# Fitting a minibinder to the mixed surface of a cupin domain

This site posed a problem of mixed chemistry: exposed tryptophan, proline and aliphatic side chains lay among lysines and acidic residues, spread over strands and loops. A binder had to cover the greasy parts while leaving the charges paired or in water. The target was a cupin type-2 domain-containing protein from the Nitrospinae/Tectomicrobia group, and the binder was a 63-residue minibinder.

Target sequence: MIMPVYRFEDLPDVQHNPGLSSNRGETIKGERMYFAHRRRPAGTEAKPHHHPNEQFIYVLKGREKFWLDGVEHVVGPGDVIHVPANTVHATLALEDMETIYVKDTSWGLKGVPAGEKAPEAMPPDDPF

Starting binder: MELRELTEEQKSEIMRQAIELARARGGPDLAKAPGLFDYLDEAKDAVRRGEDVDDAFERIRRR

Computed backbone of the complex, before any changes:
Amino acid sequence: MIMPVYRFEDLPDVQHNPGLSSNRGETIKGERMYFAHRRRPAGTEAKPHHHPNEQFIYVLKGREKFWLDGVEHVVGPGDVIHVPANTVHATLALEDMETIYVKDTSWGLKGVPAGEKAPEAMPPDDPF
Amino acid sequence: MELRELTEEQKSEIMRQAIELARARGGPDLAKAPGLFDYLDEAKDAVRRGEDVDDAFERIRRR
């Protein structure tokens, strides 16, 4: 089968993980991977959280502080962040941010706040 | 009520100190550190009211 071609501008632009982050954008769910386009305004944060999905984040635009397992990094365009499974991470957008990320589909898109018990059942996917 | 907006420097320092405290109290696995959100929220509220970040965390650490 020929793989479908997507345009992010044709996909729903939705708020993700309200209460944990300011991420907004479009998501493609494949068989084994999510492929997501995300934006967030300068000054906004993602609170410390983790998820069973492994994640790679490619920064397209902006600069942010990224804490990965408690270690602070400053990332900007061209940088890739590797978030291993169940690794606590947090962010502070220093500029308006635009990123692409991938996560595996072993878990939904919802983050687990640091210090909370993970749900016993996999949460439903966010609308996308 | 007189609430101040947090600066980026204050947000960053609050995060650094909250993580440090969470590890000191809960061990190296931050996913299992049950106080981290509480420290962040308490420190942010105190600093919004005008308290210095270091003073807020000295008080939080004494509990």

All structures and outcomes here came from computation, and none was measured. Each round mutated the parent, meaning the best binder up to that point.

## The loop and helix 1

Round 1 tried A33S in the binder's loop, where alanine only grazed target A114 and G115. In the modelled complex, the variant bound about as favorably as the parent, which was retained. Serine grazed the same pair, so its hydroxyl apparently found nothing useful to do.

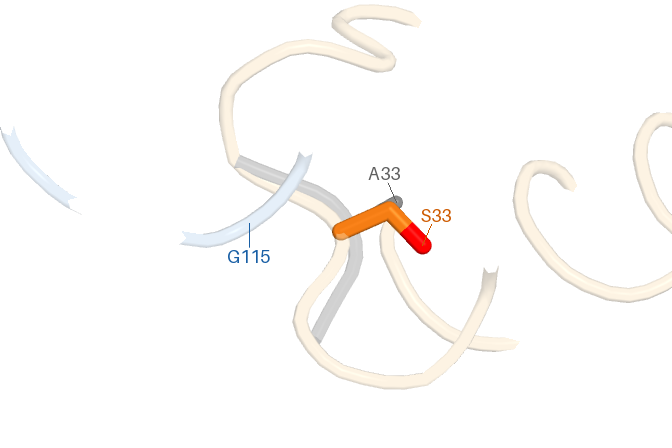
A33S beside target G115, with the old side chain gray, the new one orange and target residues blue. In every panel, a dashed line is a polar contact in that particular model; the text follows the consensus of the predictions, so the two can differ.

Round 2 made K11N+M15H in helix 1. K11 had hydrogen-bonded to the target's G43 backbone and leaned on its E45 and L92, while M15 covered target P48, W67 and A90. With both mutations in, predicted binding held steady, and the parent stayed. N11 kept only L92 and H15 only W67. New polar links, from binder E8, S12 and R48 to target K65, E72 and E45 respectively, may have offset the thinner packing.

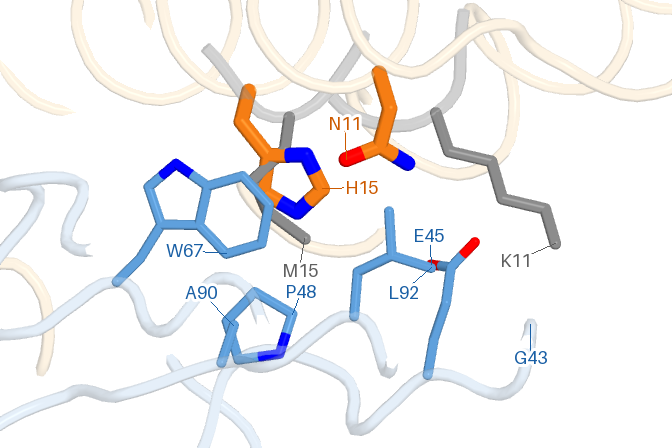
K11N+M15H with target G43, E45, P48, W67, A90 and L92.

Round 3 introduced S12D, replacing a helix 1 serine that touched and hydrogen-bonded to target K65. Computed affinity was compromised, and the mutation was dropped. The variant could not be placed reliably, so its contacts were unknown. An acid beside lysine looks attractive, but nearby target E72 may have repelled it.

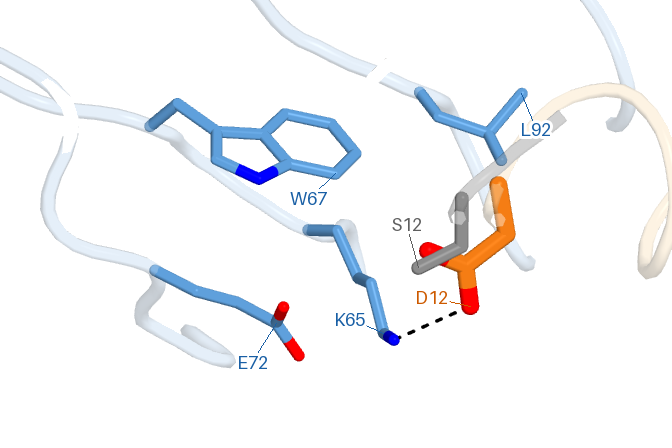
S12D with target K65, W67, E72 and L92.

Round 4 tested A33F, again at the loop alanine that skimmed target A114 and G115. With phenylalanine there, affinity was expected to stay about level, so the parent stood. The ring merely brushed G115. Together with the serine result, this suggested a position too peripheral to matter much.

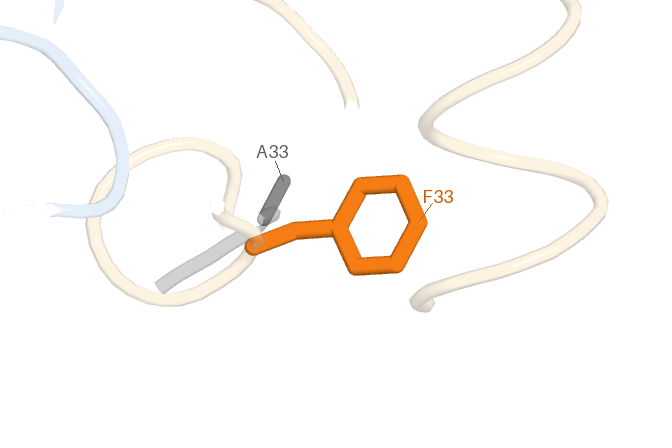
A33F, with no target residue near enough to be drawn.

Round 5 combined L30P+K44L. Loop residue L30 had rested on target V88, and K44 in helix 2 had formed a salt bridge with target E45. The variant was modelled to bind less favorably and was discarded. No dependable pose emerged. Proline could have distorted the loop, and leucine could not pair with a charge, but the two effects were not separated.

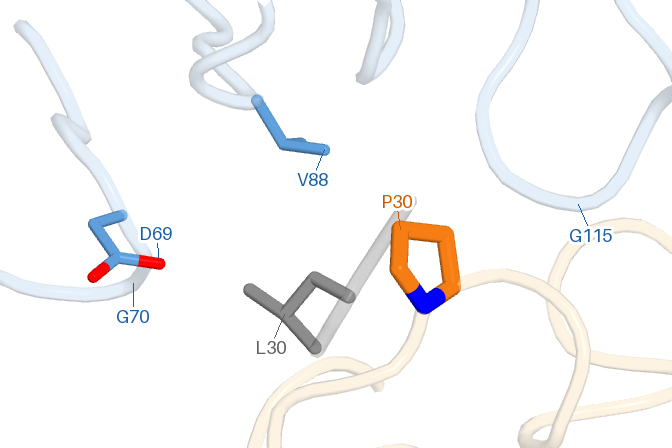
L30P laid onto the parent's pose, with target D69, G70, V88 and G115.

## Helix 1 against the target's strands

Round 6 made K11H alone, replacing the lysine that reached the target's G43 backbone, E45 and L92. Predicted binding improved greatly, and this became the parent. H11 packed only against L92. Binder S12 gained a hydrogen bond to target E72, while S12, M15 and I19 each lost some packing. These contacts did not explain so large a gain, though a compact ring may have cost less to immobilize than a flexible lysine.

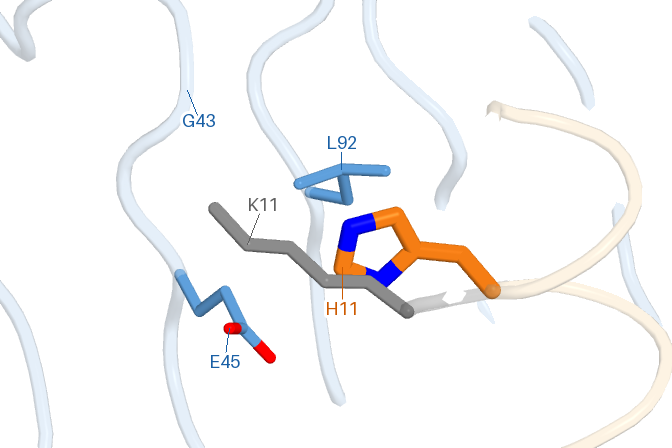
K11H with target G43, E45 and L92.

Round 7 tried E8A+H11Y in helix 1, where E8 had lain against target K65 and L94, and H11 against target L92. The pair gave a better computed affinity and was carried forward. A8 made only glancing contacts, but Y11 hydrogen-bonded to target E45 and packed against E45, W67 and L92. Tyrosine plausibly suited this mixed patch by offering a ring to the nonpolar side chains and a hydroxyl to the acid, although E8A may have contributed too.

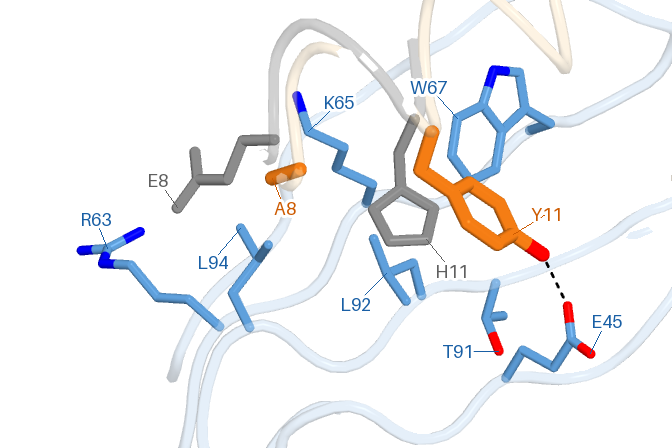
E8A+H11Y with target E45, K65, W67, L92 and L94 among the residues drawn.

Round 8 put M15Q where methionine spanned target P48 and W67. Affinity was predicted to fall sharply, so methionine stayed. Q15 held W67 but lost P48. In helix 2, binder F37 picked up target A114, and D41 lost its salt bridge to target K47. Glutamine is about as long as methionine, which pointed to polarity: its amide probably gave up water without finding a partner.

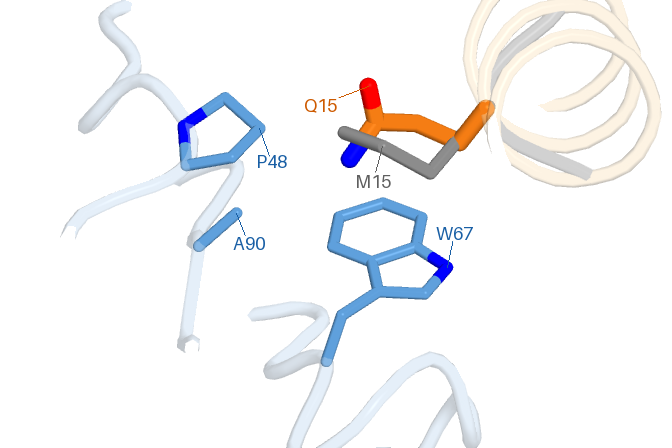
M15Q with target P48, W67 and A90.

## Both helices around target K47, P48 and W67

Round 9 made D41A, removing the helix 2 aspartate that paired with target K47. In the model, the variant bound about as well as the parent, which was kept. A41 had no persistent target contact. The salt bridge seemed to be worth little, as is common when water can solvate both charges.

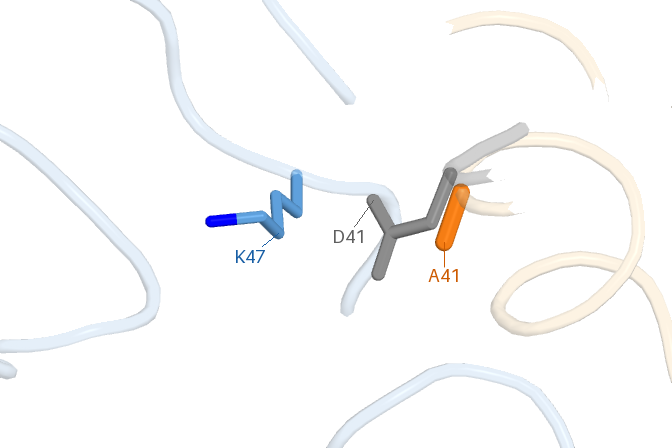
D41A with target K47.

Round 10 tested I19Y at a helix 1 isoleucine that sat against target G70. Predicted binding held steady, and the mutation was not adopted. Y19 reached target P48 and W67 as well as G70, and binder L30 added target D69. However, M15 lost P48 and D41 lost its salt bridge, so the larger ring seemed mostly to trade one contact for another.

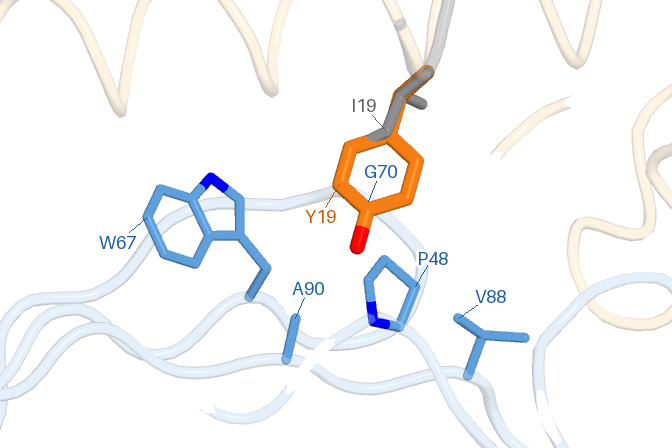
I19Y with target P48, W67, G70, V88 and A90.

Round 11 introduced M15F at the methionine lying across target P48 and W67. Computed affinity was reduced, and the parent remained. F15 covered both residues plus target A90, and binder L30 reached target D69. Yet Y11 lost its hydrogen bond to target E45 and its packing against E45 and W67. Positions 11 and 15 sat one helical turn apart, so the rigid ring probably crowded its neighbor where methionine could bend.

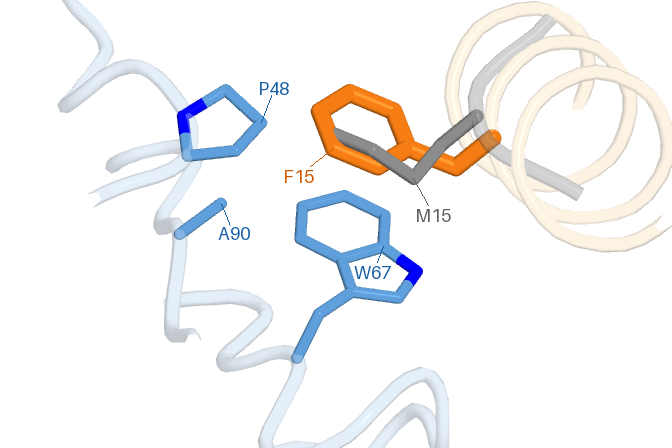
M15F with target P48, W67 and A90.

Round 12 combined S12D+M15Y. S12 had hydrogen-bonded to target K65 and E72, and M15 had covered target P48 and W67. Affinity was expected to drop steeply, and neither mutation was kept. D12 formed a salt bridge with K65 but sat close to the like-charged E72. Y15 packed as phenylalanine had, and Y11 lost the same contacts. Both mutations probably hurt, given rounds 3 and 11, though their shares were unknown.

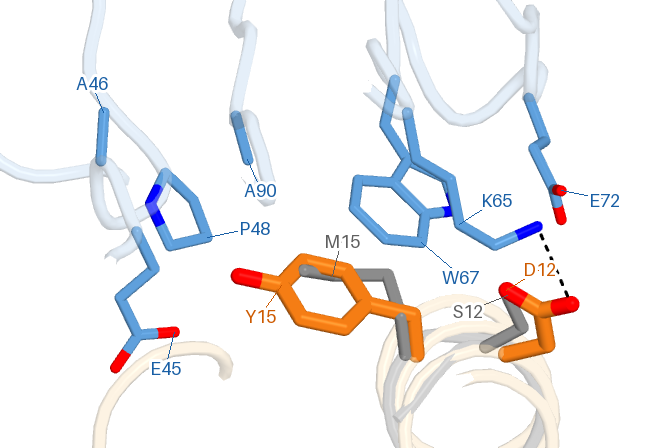
S12D+M15Y with target E45, A46, P48, K65, W67, E72 and A90.

## Helix 2 and the loop against the target's loops

Round 13 made L36F+F37E in helix 2. L36 had touched target P48, while F37 had spread over target L20, K47, P48 and P113. The modelled variant bound about as favorably as the parent and did not replace it. F36 packed against target P48 and A114, and E37 formed a salt bridge with K47. Either these contacts compensated for the missing ring at 37, or that ring had contributed less than its footprint suggested.

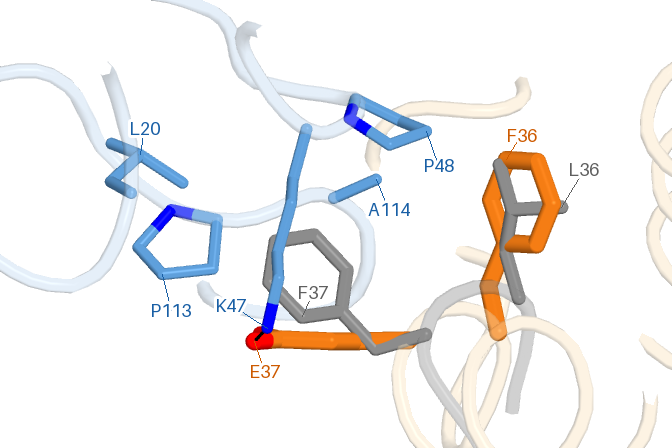
L36F+F37E with target L20, K47, P48, P113 and A114.

Round 14 tried A31S at a loop alanine that nestled against target H50 and shared a backbone hydrogen bond with target G115. Predicted binding hardly moved, and alanine stayed. S31 preserved both interactions, presumably because it was still small and the hydrogen bond needed only main-chain atoms.

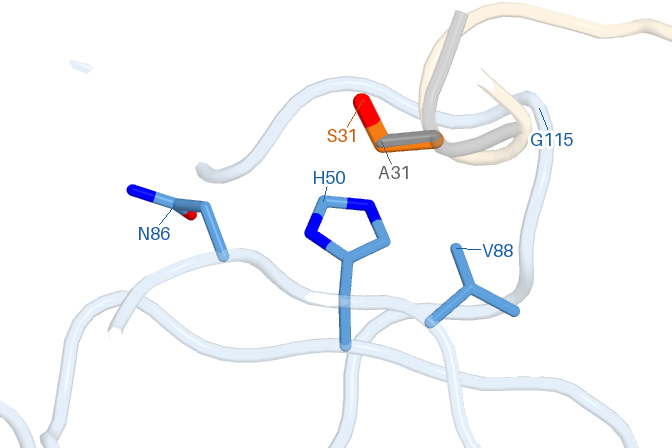
A31S with target H50, N86, V88 and G115.

Round 15 introduced F37N+D41E, changing the ring that covered target L20, K47, P48 and P113 and the acid paired with K47. Computed affinity improved, making this the new parent. N37 touched P48 and hydrogen-bonded to its backbone, while E41 kept the K47 salt bridge despite lying near target E45. A well-placed amide may have served this loop better than broad packing, but neither mutation was tested alone.

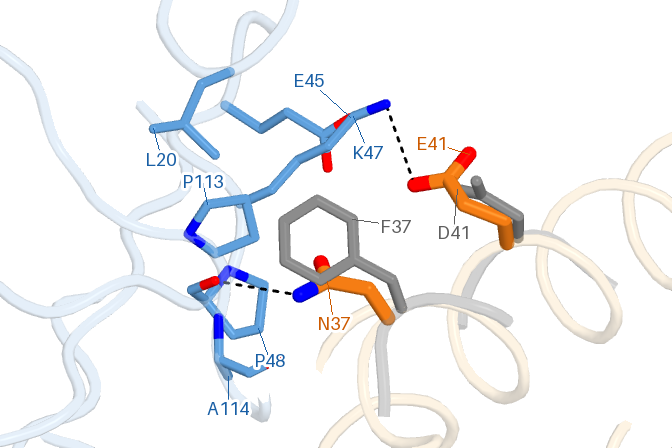
F37N+D41E with target L20, E45, K47, P48, P113 and A114.

Round 16 tested L30N at the loop leucine resting on target V88. Affinity was predicted to fall, so leucine was retained. N30 made no lasting contact. Binder A31 also lost target H50, and its backbone bond to target G115 passed to binder K32. Leucine therefore seemed both to cover a nonpolar spot and to hold the loop in register.

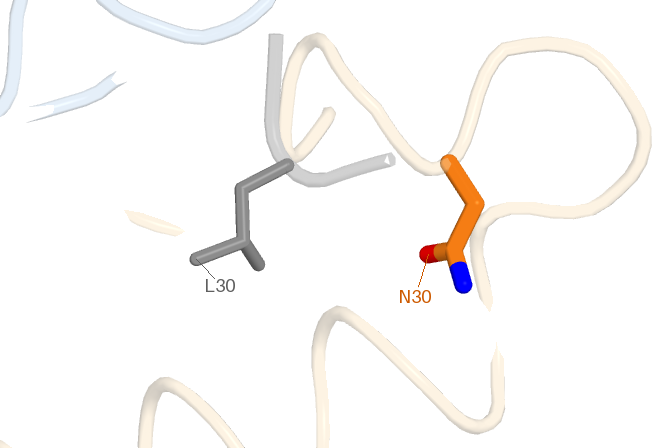
L30N with the old binder laid onto the new pose and no target residue near enough to be drawn.

Round 17 paired L30V+N37S, altering the leucine on target V88 and the asparagine bonded to the target's P48 backbone. In the model, the variant bound far less favorably and was set aside. V30 still met V88, but S37 lost P48 and only skimmed target A114. Serine was probably too short to reach the backbone, although the smaller, branched valine may also have fitted poorly.

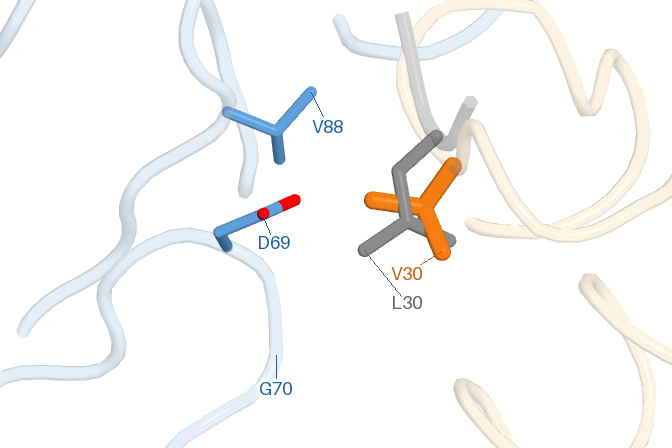
L30V with target D69, G70 and V88.

Round 18 made L30E+N37Y at the same two contacts with target V88 and P48. Predicted binding declined greatly, and the parent was kept. E30 scarcely reached target D69 and V88. Y37 kept a hydrogen bond to the P48 backbone and packed against target L20, K47, P48, P113 and A114. An acid between a valine and an aspartate was the likelier liability, but a cost from tyrosine's bulk could not be excluded.

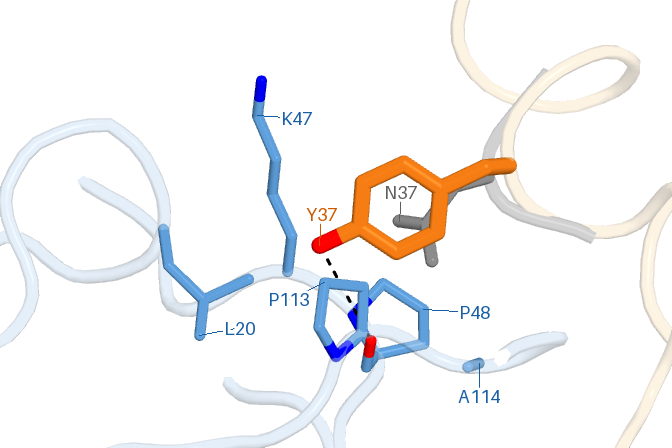
N37Y with target L20, K47, P48, P113 and A114.

## The whole interface

The best design came from round 15 and carried E8A+K11Y+F37N+D41E relative to the start. It was predicted to bind far better than the starting binder, with a confidently modelled interface.

Final binder: MELRELTAEQYSEIMRQAIELARARGGPDLAKAPGLNDYLEEAKDAVRRGEDVDDAFERIRRR

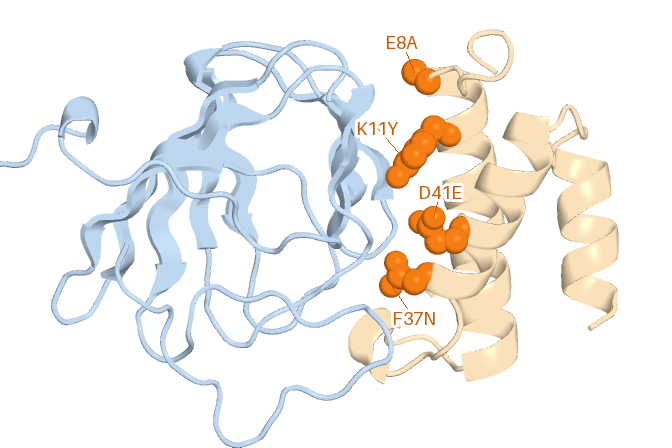
The final complex, with the target pale blue, the binder pale orange and side chains that differ from the start as orange spheres.

On helix 1, the predictions favored a ring with a polar group at position 11, best of all tyrosine (tested with alanine at 8) against target E45, W67 and L92. They favored neutral serine at 12 between target K65 and E72, and flexible, nonpolar methionine at 15 over target P48 and W67. In the loop, they preferred leucine at 30 on target V88 and accepted alanine or serine at 31. On helix 2, they favored asparagine at 37 reaching the target's P48 backbone, together with glutamate at 41.

Binder R23 and K44 also paired with target D69 and E45, and L36 and L40 lined target P48, but none was tested alone. Mutations at 19 and 33, and removal of the charge at 41, made little predicted difference. The predictions argued against an acid at 12, a polar replacement at 30, and glutamine at 15, as well as any large ring at 15 that gained its contacts at the expense of binder Y11.